# Nanobody mutations against a Streptomyces DUF1036 domain-containing protein

The target is a DUF1036 domain-containing protein from Streptomyces, with the sequence: MISIWNNHTQTIGAVIEWFNPNCKGDPWEKAGWYVIEPGTTKQVWRGNHNFNRFWYGFVFAVDGRKWTGNFPETVPPQAFQWCRTISSSTSESVGMFEKDAAGSGSNWVWAFGEVIPIP

The starting nanobody, numbered sequentially along its chain, is: QVQLQESGGGLVQAGGSLRLSCAASGTIDSIDIMGWYRQAPGKEREFVAAINDLRIILYADSVKGRFTISRDNAKNTVYLQMNSLKPEDTAVYYCAVTARLRSTGRLYTYWGQGTQVTVSS

The two are predicted to dock like this:
């Protein structure tokens, strides 16, 4: 199970990408937009996530803050769930970050925002 | 570049067994997912089995209990042991590997050329 915790002060939107053996051609799938309000957690994956060691994501906040990486991917402005090879005329390229599920356990939480350590 | 070499296909009678192998080579940093797909004449390519680098396994329902996937990480090789073969298993079997290239650090999926499996009644 994967959840996103919004530890930022503004609403965030998220895209996730994962291995799907049933996708034709390229066995990867991407989905979005998961909208998460400040201080809340939203489940974005219900099943066992441990087969797919590497997961990809892109997160933006309404204040313009972004969480990105070095893995280019196309995403549309509307809600979608597509095999990776699908794109549209309204899609834009974003840089996706990579997360490693190794050692994540059964309840993996992705946190975005400012984390202040408690002494 | 990644190169995949499948072997072990052939003709077998129903109820028989075959063992497929696929060796990956090239400028590979690491291999994540290794798997098998198949395509029968006039059908779309379908998933058969996959195994990740922690040896967690997925099977298609149609082969579960009859086929066994395994991998040898020292040889960058994936195997498919196919038992209790049926005429419906007749297809070209393709190896697929998701590997991280040294040059980019990125994961890509590579496909083999396929090996024919024919199961006679």

All structures and binding outcomes here are computed predictions, and none has been measured in an assay.

## A50S + I51T

The first candidate, A50S + I51T, ranks lower than the starting nanobody, our initial template. Both CDR2 residues originally graze target Phe51, whereas Ser50 only brushes target Phe19 and Thr51 has no stable contact. Binder Leu54 gains packing, but Ile33, Asn52 and Leu58 stop packing against target Phe51. Added hydroxyls may be a poor match for this aromatic surface.

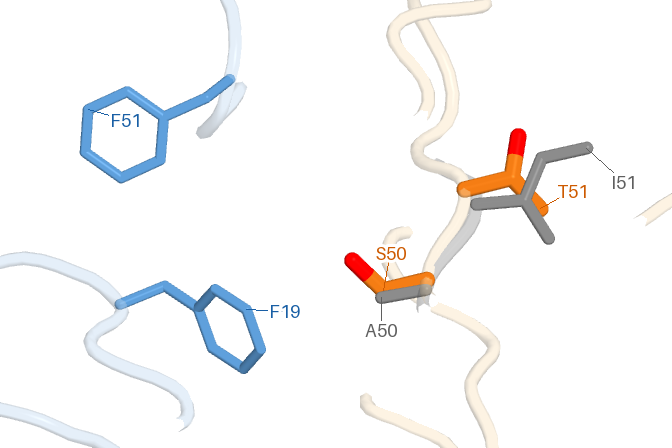
A50S + I51T near target Phe19 and Phe51, with old side chains gray, new ones orange and target residues blue. Throughout, dashed lines are the polar contacts of just the one model drawn; only those that persist from model to model count as bonds in the text.

## A50V + L58N

With A50V + L58N, the predicted effect is positive, and this becomes the template. Valine reaches further than alanine, packing against target Phe19, Pro21 and Phe51, while Asn58 retains little of leucine's contact with Phe51. Framework Trp111 trades a hydrogen bond to the target's Gly25 backbone for packing on Pro27. Better filling of the hydrophobic patch is a plausible explanation, though neither mutation is tested alone.

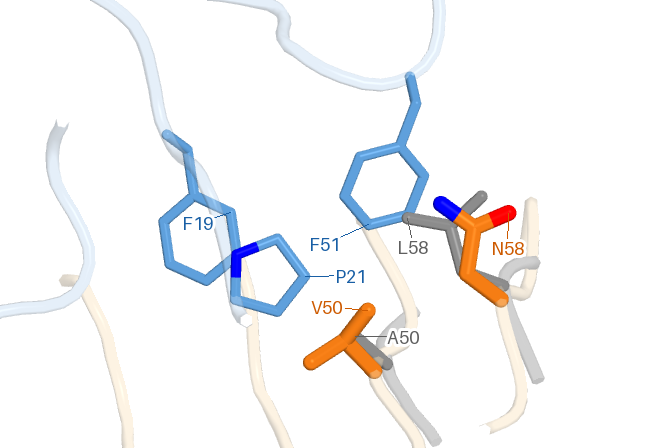
A50V + L58N with target Phe19, Pro21 and Phe51.

## V50A + N58L + Y108I

V50A + N58L + Y108I ranks lower than the template. Leu58 recovers its packing on target Phe51, but Ala50 gives up Phe19 and Pro21, and binder Trp111 returns to its earlier hydrogen bond. Position 108 in CDR3 has no steady contact as either residue, so the result probably reflects undoing the previous pair.

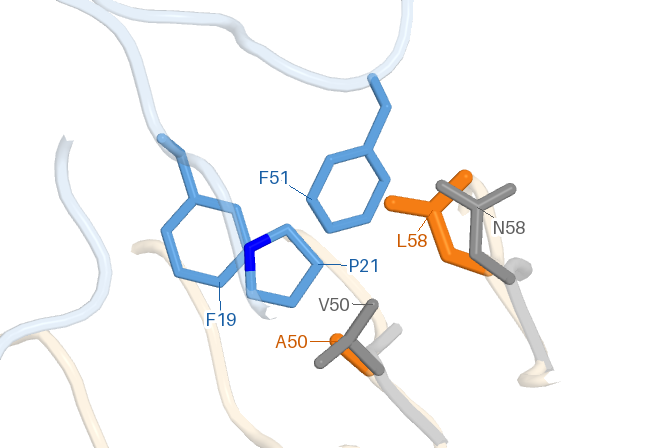
V50A and N58L beside target Phe19, Pro21 and Phe51.

## G105K + R106Y

The predicted effect of G105K + R106Y in CDR3 is neutral, so the template stays. Lys105 loses glycine's faint contact with target Phe71. Tyr106 keeps arginine's packing on Phe71, extends it to Asn70 and Pro72, and hydrogen bonds to the Asn70 backbone. Either these additions are worth little or the lysine offsets them.

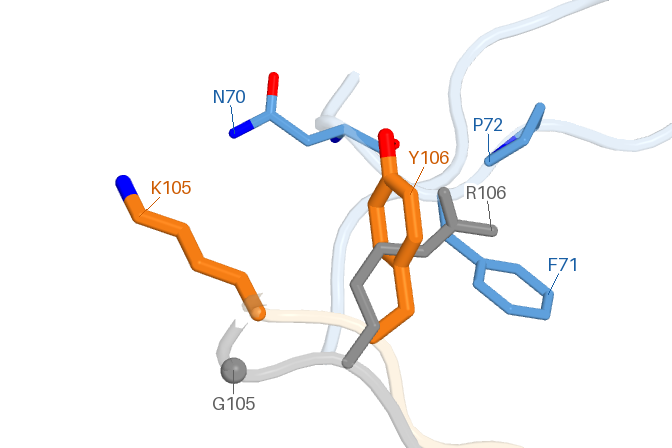
G105K + R106Y with target Asn70, Phe71 and Pro72.

## N58E + L107F

For N58E + L107F, the predicted effect is negative. Glu58 packs on target Phe51, which asparagine only grazed. Phe107 keeps leucine's contacts with target Trp28 and Phe54 and adds a backbone hydrogen bond to Tyr56, while binder Arg106 gains a salt bridge to target Glu17. These gains do not account for the drop.

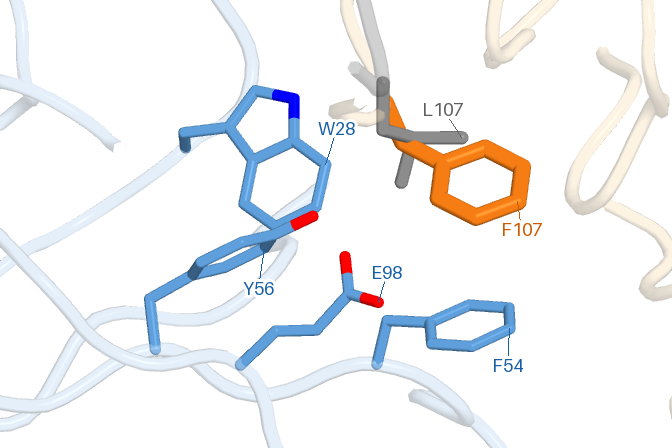
L107F among target Trp28, Phe54, Tyr56 and Glu98.

## D53S + T98L + R106I

D53S + T98L + R106I ranks higher and is carried forward. At the base of CDR3, Thr98 packed on target Phe19, and the longer, nonpolar leucine also reaches Trp28. Meanwhile, Ser53 gives up aspartate's salt bridge to target Arg53, and Ile106 leaves target Phe71, merely brushing Asn70. Leu98 is the likeliest contributor, and both lost interactions appear dispensable.

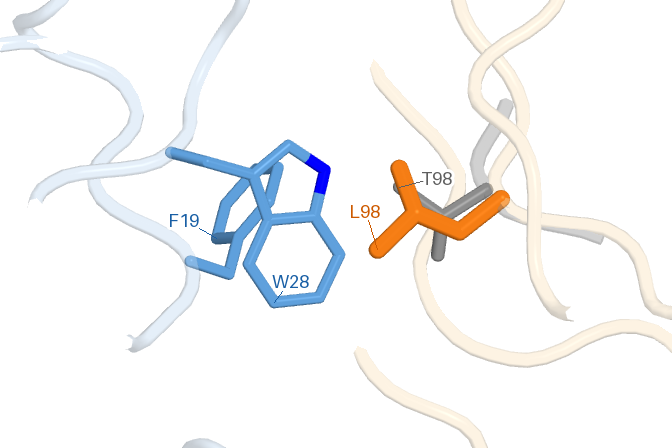
T98L next to target Phe19 and Trp28.

## L98E + L107F

The predicted effect of L98E + L107F is strongly negative. The binder's new Glu98 packs on and hydrogen bonds to target Trp28 but loses Phe19. Phe107 keeps only target Phe54, and binder Ile33 and Asn52 stop packing on target Phe51. Despite new contacts with target Arg53 and Phe71, placing a carboxylate among aromatic rings probably costs too much in desolvation.

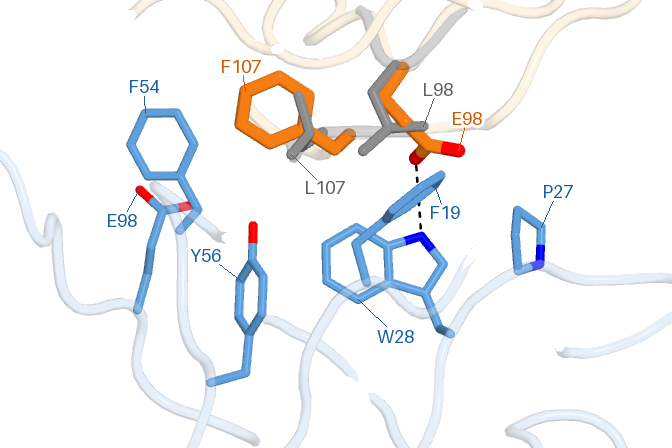
L98E + L107F with target Phe19, Pro27, Trp28, Phe54, Tyr56 and Glu98.

## I57A + Y108K

I57A + Y108K ranks higher, giving us a new template. Position 57 in CDR2 only grazes target Phe51 before and after, and neither Tyr108 nor Lys108 has a stable partner on the target. The contacts leave this gain unexplained.

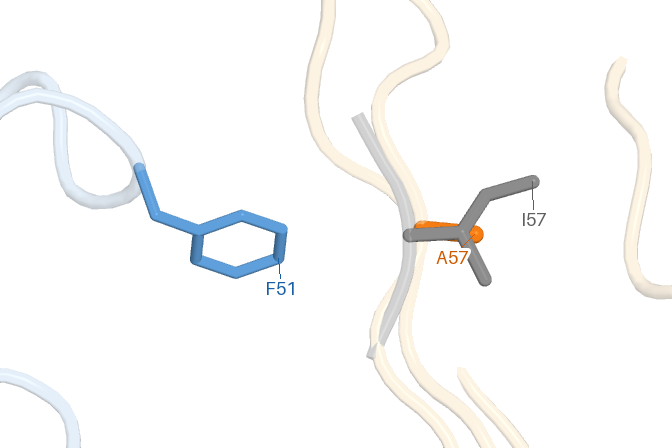
I57A near target Phe51.

## D32F + N52H + R100G + L107I

The candidate D32F + N52H + R100G + L107I ranks far lower, and no reliable binding orientation emerges. In the template, Asp32 in CDR1, Arg100 and Leu107 pack on target Phe54, and Arg100 forms a salt bridge with target Glu98. Asn52 packs on target Phe51 and hydrogen bonds to its backbone. With so much altered together, blame cannot be assigned.

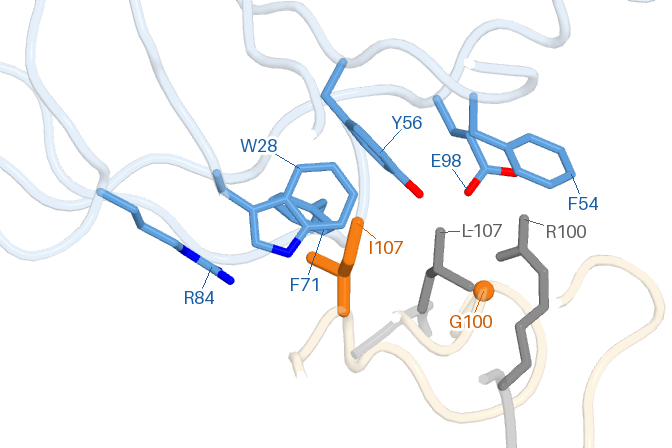
R100G and L107I laid onto the template's pose, with target Trp28, Phe54, Tyr56, Phe71, Arg84 and Glu98.

## V50Y + I56L + L107I

V50Y + I56L + L107I has a large negative predicted effect. Tyr50 keeps target Phe19 and Pro21 but loses Phe51. Binder Ile33 and Asn52 also stop packing on that ring, and Leu56 leaves it to skim target Asn50. Ile107 preserves leucine's contacts with target Trp28 and Phe54, so I suspect CDR2, where tyrosine may be too bulky.

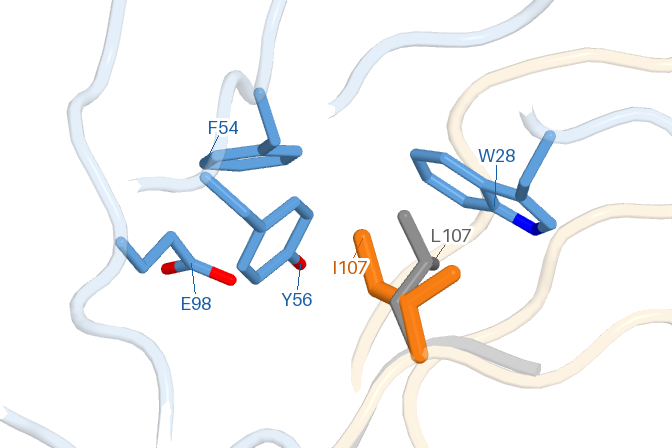
L107I with target Trp28, Phe54, Tyr56 and Glu98.

## V50F + L98F + T109V

With V50F + L98F + T109V, the nanobody ranks much lower and shifts on the target. Phe50 retains valine's partners, but Phe98 exchanges target Trp28 for Pro27. Val109 in CDR3 loses threonine's packing on Pro27 and hydrogen bond to Trp28, just grazing Gly25. Binder Ile33 and Asn52 again lose packing on target Phe51. The added rings may push the surfaces out of register.

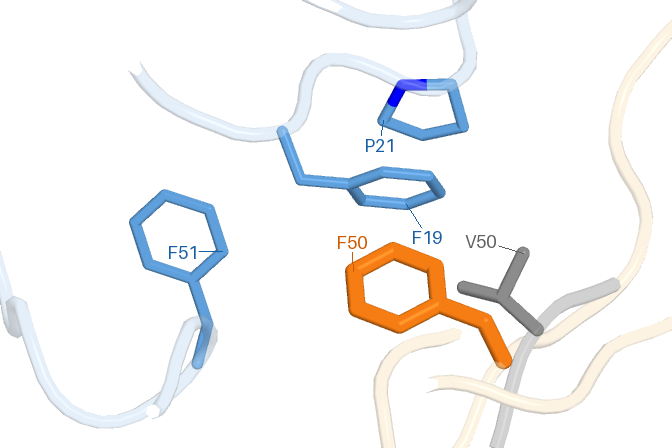
V50F against target Phe19, Pro21 and Phe51.

## L98W + T109G

The predicted effect is also strongly negative for L98W + T109G. Trp98 keeps target Phe19 and Trp28 and adds Pro27, but Gly109 loses threonine's hold on Pro27 and Trp28. Framework Glu44 and Trp111 stop packing on target Lys24 and Pro27, respectively. The indole may crowd its neighbors, and glycine may loosen the end of CDR3.

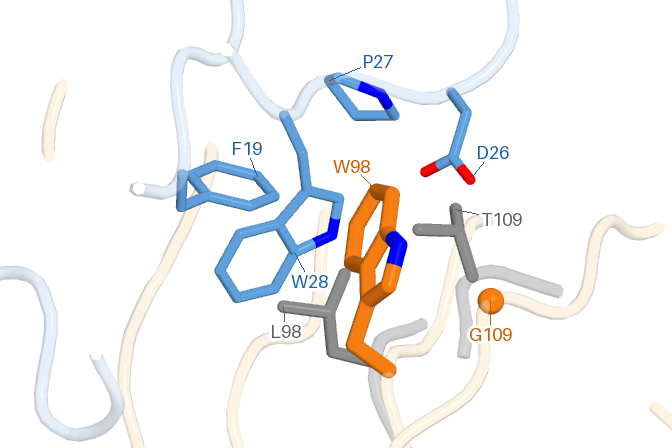
L98W + T109G with target Phe19, Asp26, Pro27 and Trp28.

## I51M + I56V + N58R + T109V

I51M + I56V + N58R + T109V ranks higher and takes over as the template. The CDR2 contacts change little: Met51 grazes target Phe51, while Val56 and Arg58 pack on it. Val109 gives up threonine's hydrogen bond but packs against target Phe19, Pro27 and Trp28. That nonpolar fit may outweigh Arg100's lost packing on target Phe54 and Leu107's on Trp28. Valine made no such contacts alongside Phe50 and Phe98, so its fit seems to depend on its neighbors.

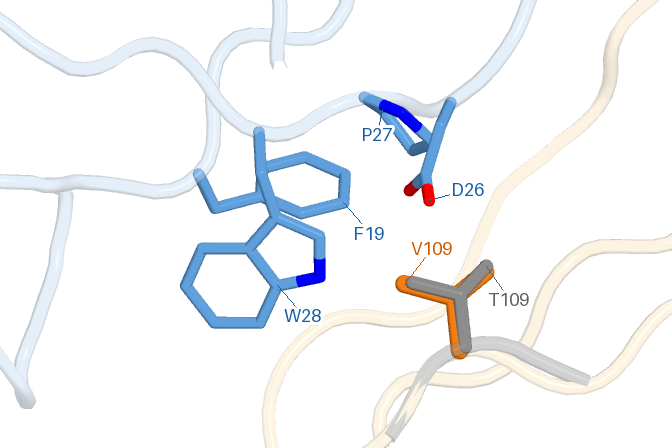
T109V beside target Phe19, Asp26, Pro27 and Trp28.

## M51F + R58Y

M51F + R58Y ranks far lower, and the complex cannot be modelled with confidence. In the template, Met51 lightly contacts target Phe51 and Arg58 lies against it. Rigid rings may fit CDR2 less well than these flexible side chains, but there is no dependable structure to check.

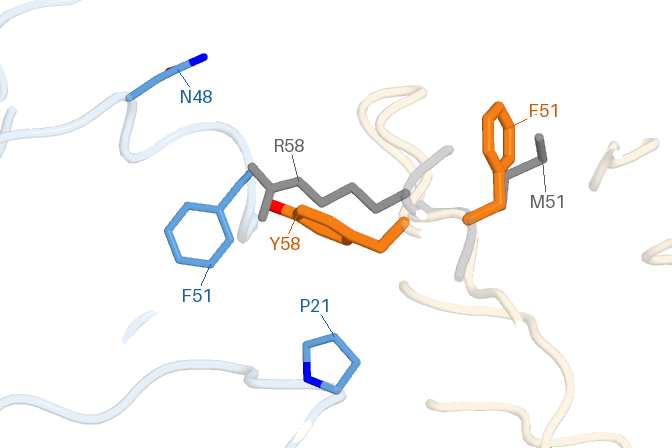
M51F + R58Y with target Pro21, Asn48 and Phe51.

## R58L + V109T

For R58L + V109T, the predicted effect is negative. Leu58 packs on target Phe51 as arginine does. Thr109 regains the hydrogen bond to target Trp28 and keeps Pro27, but loses packing on Phe19 and Trp28. Binder Arg100 and Leu107 recover their earlier packing, to no net benefit. This supports valine at 109, though position 58 may also contribute.

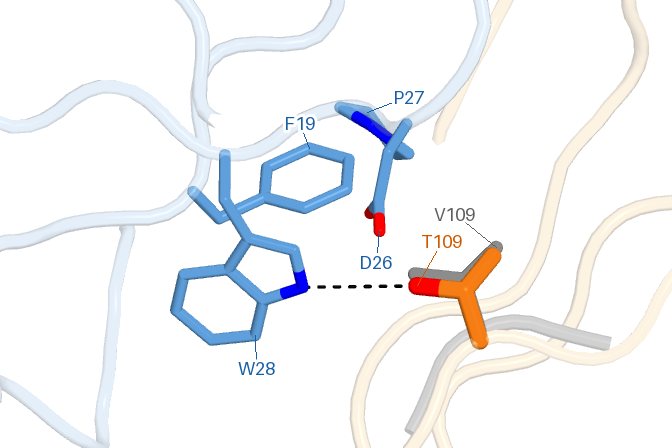
V109T with target Phe19, Asp26, Pro27 and Trp28.

## R58K + R100Y

The pair R58K + R100Y ranks much lower and yields no trustworthy pose. Lysine keeps the charge of Arg58, which packs on target Phe51, whereas tyrosine cannot reproduce Arg100's salt bridge to target Glu98. The latter looks the more damaging mutation.

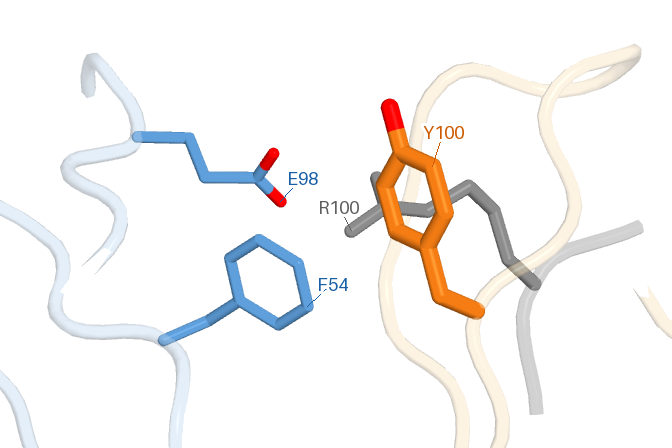
R100Y near target Phe54 and Glu98.

## V50F + R100S

V50F + R100S has a strongly negative predicted effect, leaving the nanobody's placement uncertain. A large ring replaces the valine that fits against target Phe19, Pro21 and Phe51, and serine removes the charge paired with target Glu98. Either could be responsible.

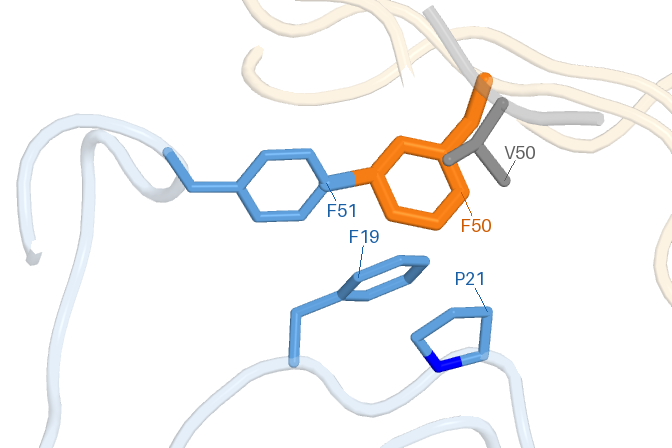
V50F with target Phe19, Pro21 and Phe51.

## D32H + L107T

D32H + L107T ranks far lower, again without a convincing binding mode. Asp32 and Leu107 both pack on target Phe54 in the template. Histidine changes shape and charge, while threonine is shorter and more polar than leucine, so together they may spoil the fit around that ring.

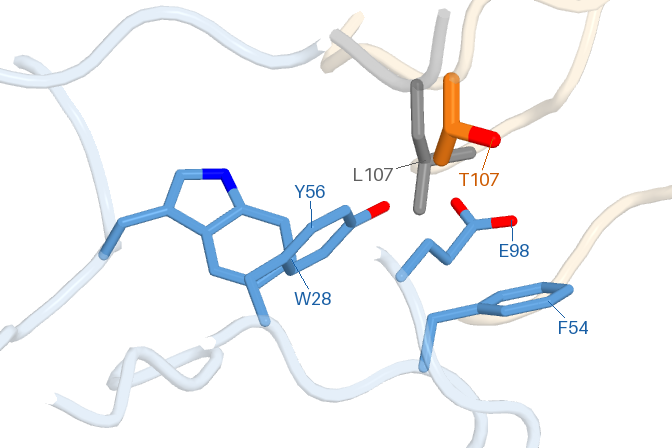
L107T with target Trp28, Phe54, Tyr56 and Glu98.

## I33W + R100Y

The predicted effect of I33W + R100Y is large and negative, with no well-defined complex. Ile33 in CDR1 packs on target Phe19 and Phe51, where tryptophan may lack room, and Tyr100 again forfeits the charge that pairs with target Glu98. Every candidate replacing Arg100 loses a reliable pose, although each carries other mutations too.

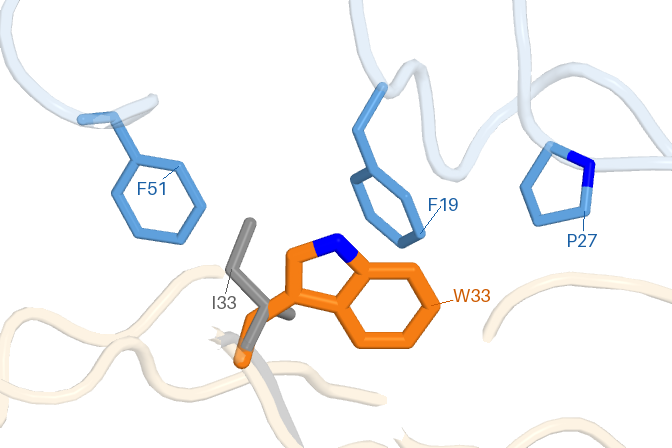
I33W laid onto the template's pose, with target Phe19, Pro27 and Phe51.

## The final design

The best design is the template established by I51M + I56V + N58R + T109V. It ranks far higher than the starting nanobody, and its interface is predicted with confidence. Relative to the start, it carries A50V + I51M + D53S + I56V + I57A + L58R + T98L + R106I + Y108K + T109V.

Its sequence is: QVQLQESGGGLVQAGGSLRLSCAASGTIDSIDIMGWYRQAPGKEREFVAVMNSLRVARYADSVKGRFTISRDNAKNTVYLQMNSLKPEDTAVYYCAVLARLRSTGILKVYWGQGTQVTVSS

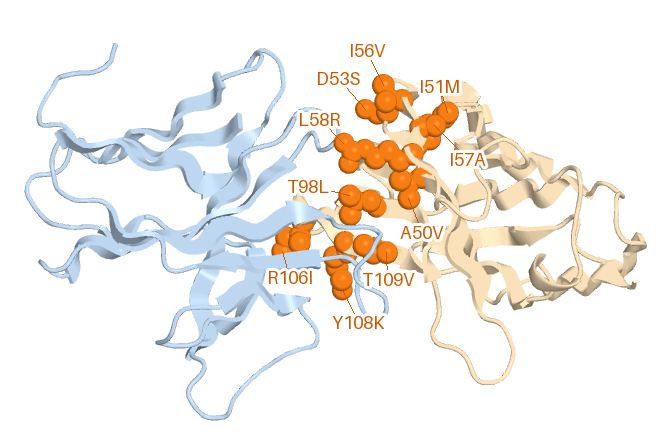
The whole final complex, with the target pale blue, the binder pale orange and side chains that differ from the start as orange spheres.

## What this target wants from a binder

The predictions favor modest aliphatic side chains against the surface formed by target Phe19, Pro21, Pro27, Trp28 and Phe51, supplied here by binder Ile33, Val50, Leu98 and Val109. Val56 and Arg58 also cover target Phe51, and Asn52 hydrogen bonds to its backbone. Framework Tyr37, Glu44, Arg45, Phe47 and Trp111 engage the target loop from Pro21 to Pro27.

They also favor keeping binder Asp32 and Leu107 against target Phe54, and Arg100 paired with target Glu98. The salt bridge to target Arg53 and packing on Phe71 appear optional.

The mutations to avoid, judging from combinations, are aromatic rings at binder positions 33, 50 and 98, a carboxylate at 98, glycine at 109, and replacements of Arg100 or Leu107. Against this already aromatic surface, the predictions favor a close fit over extra bulk or extra hydrogen bonds.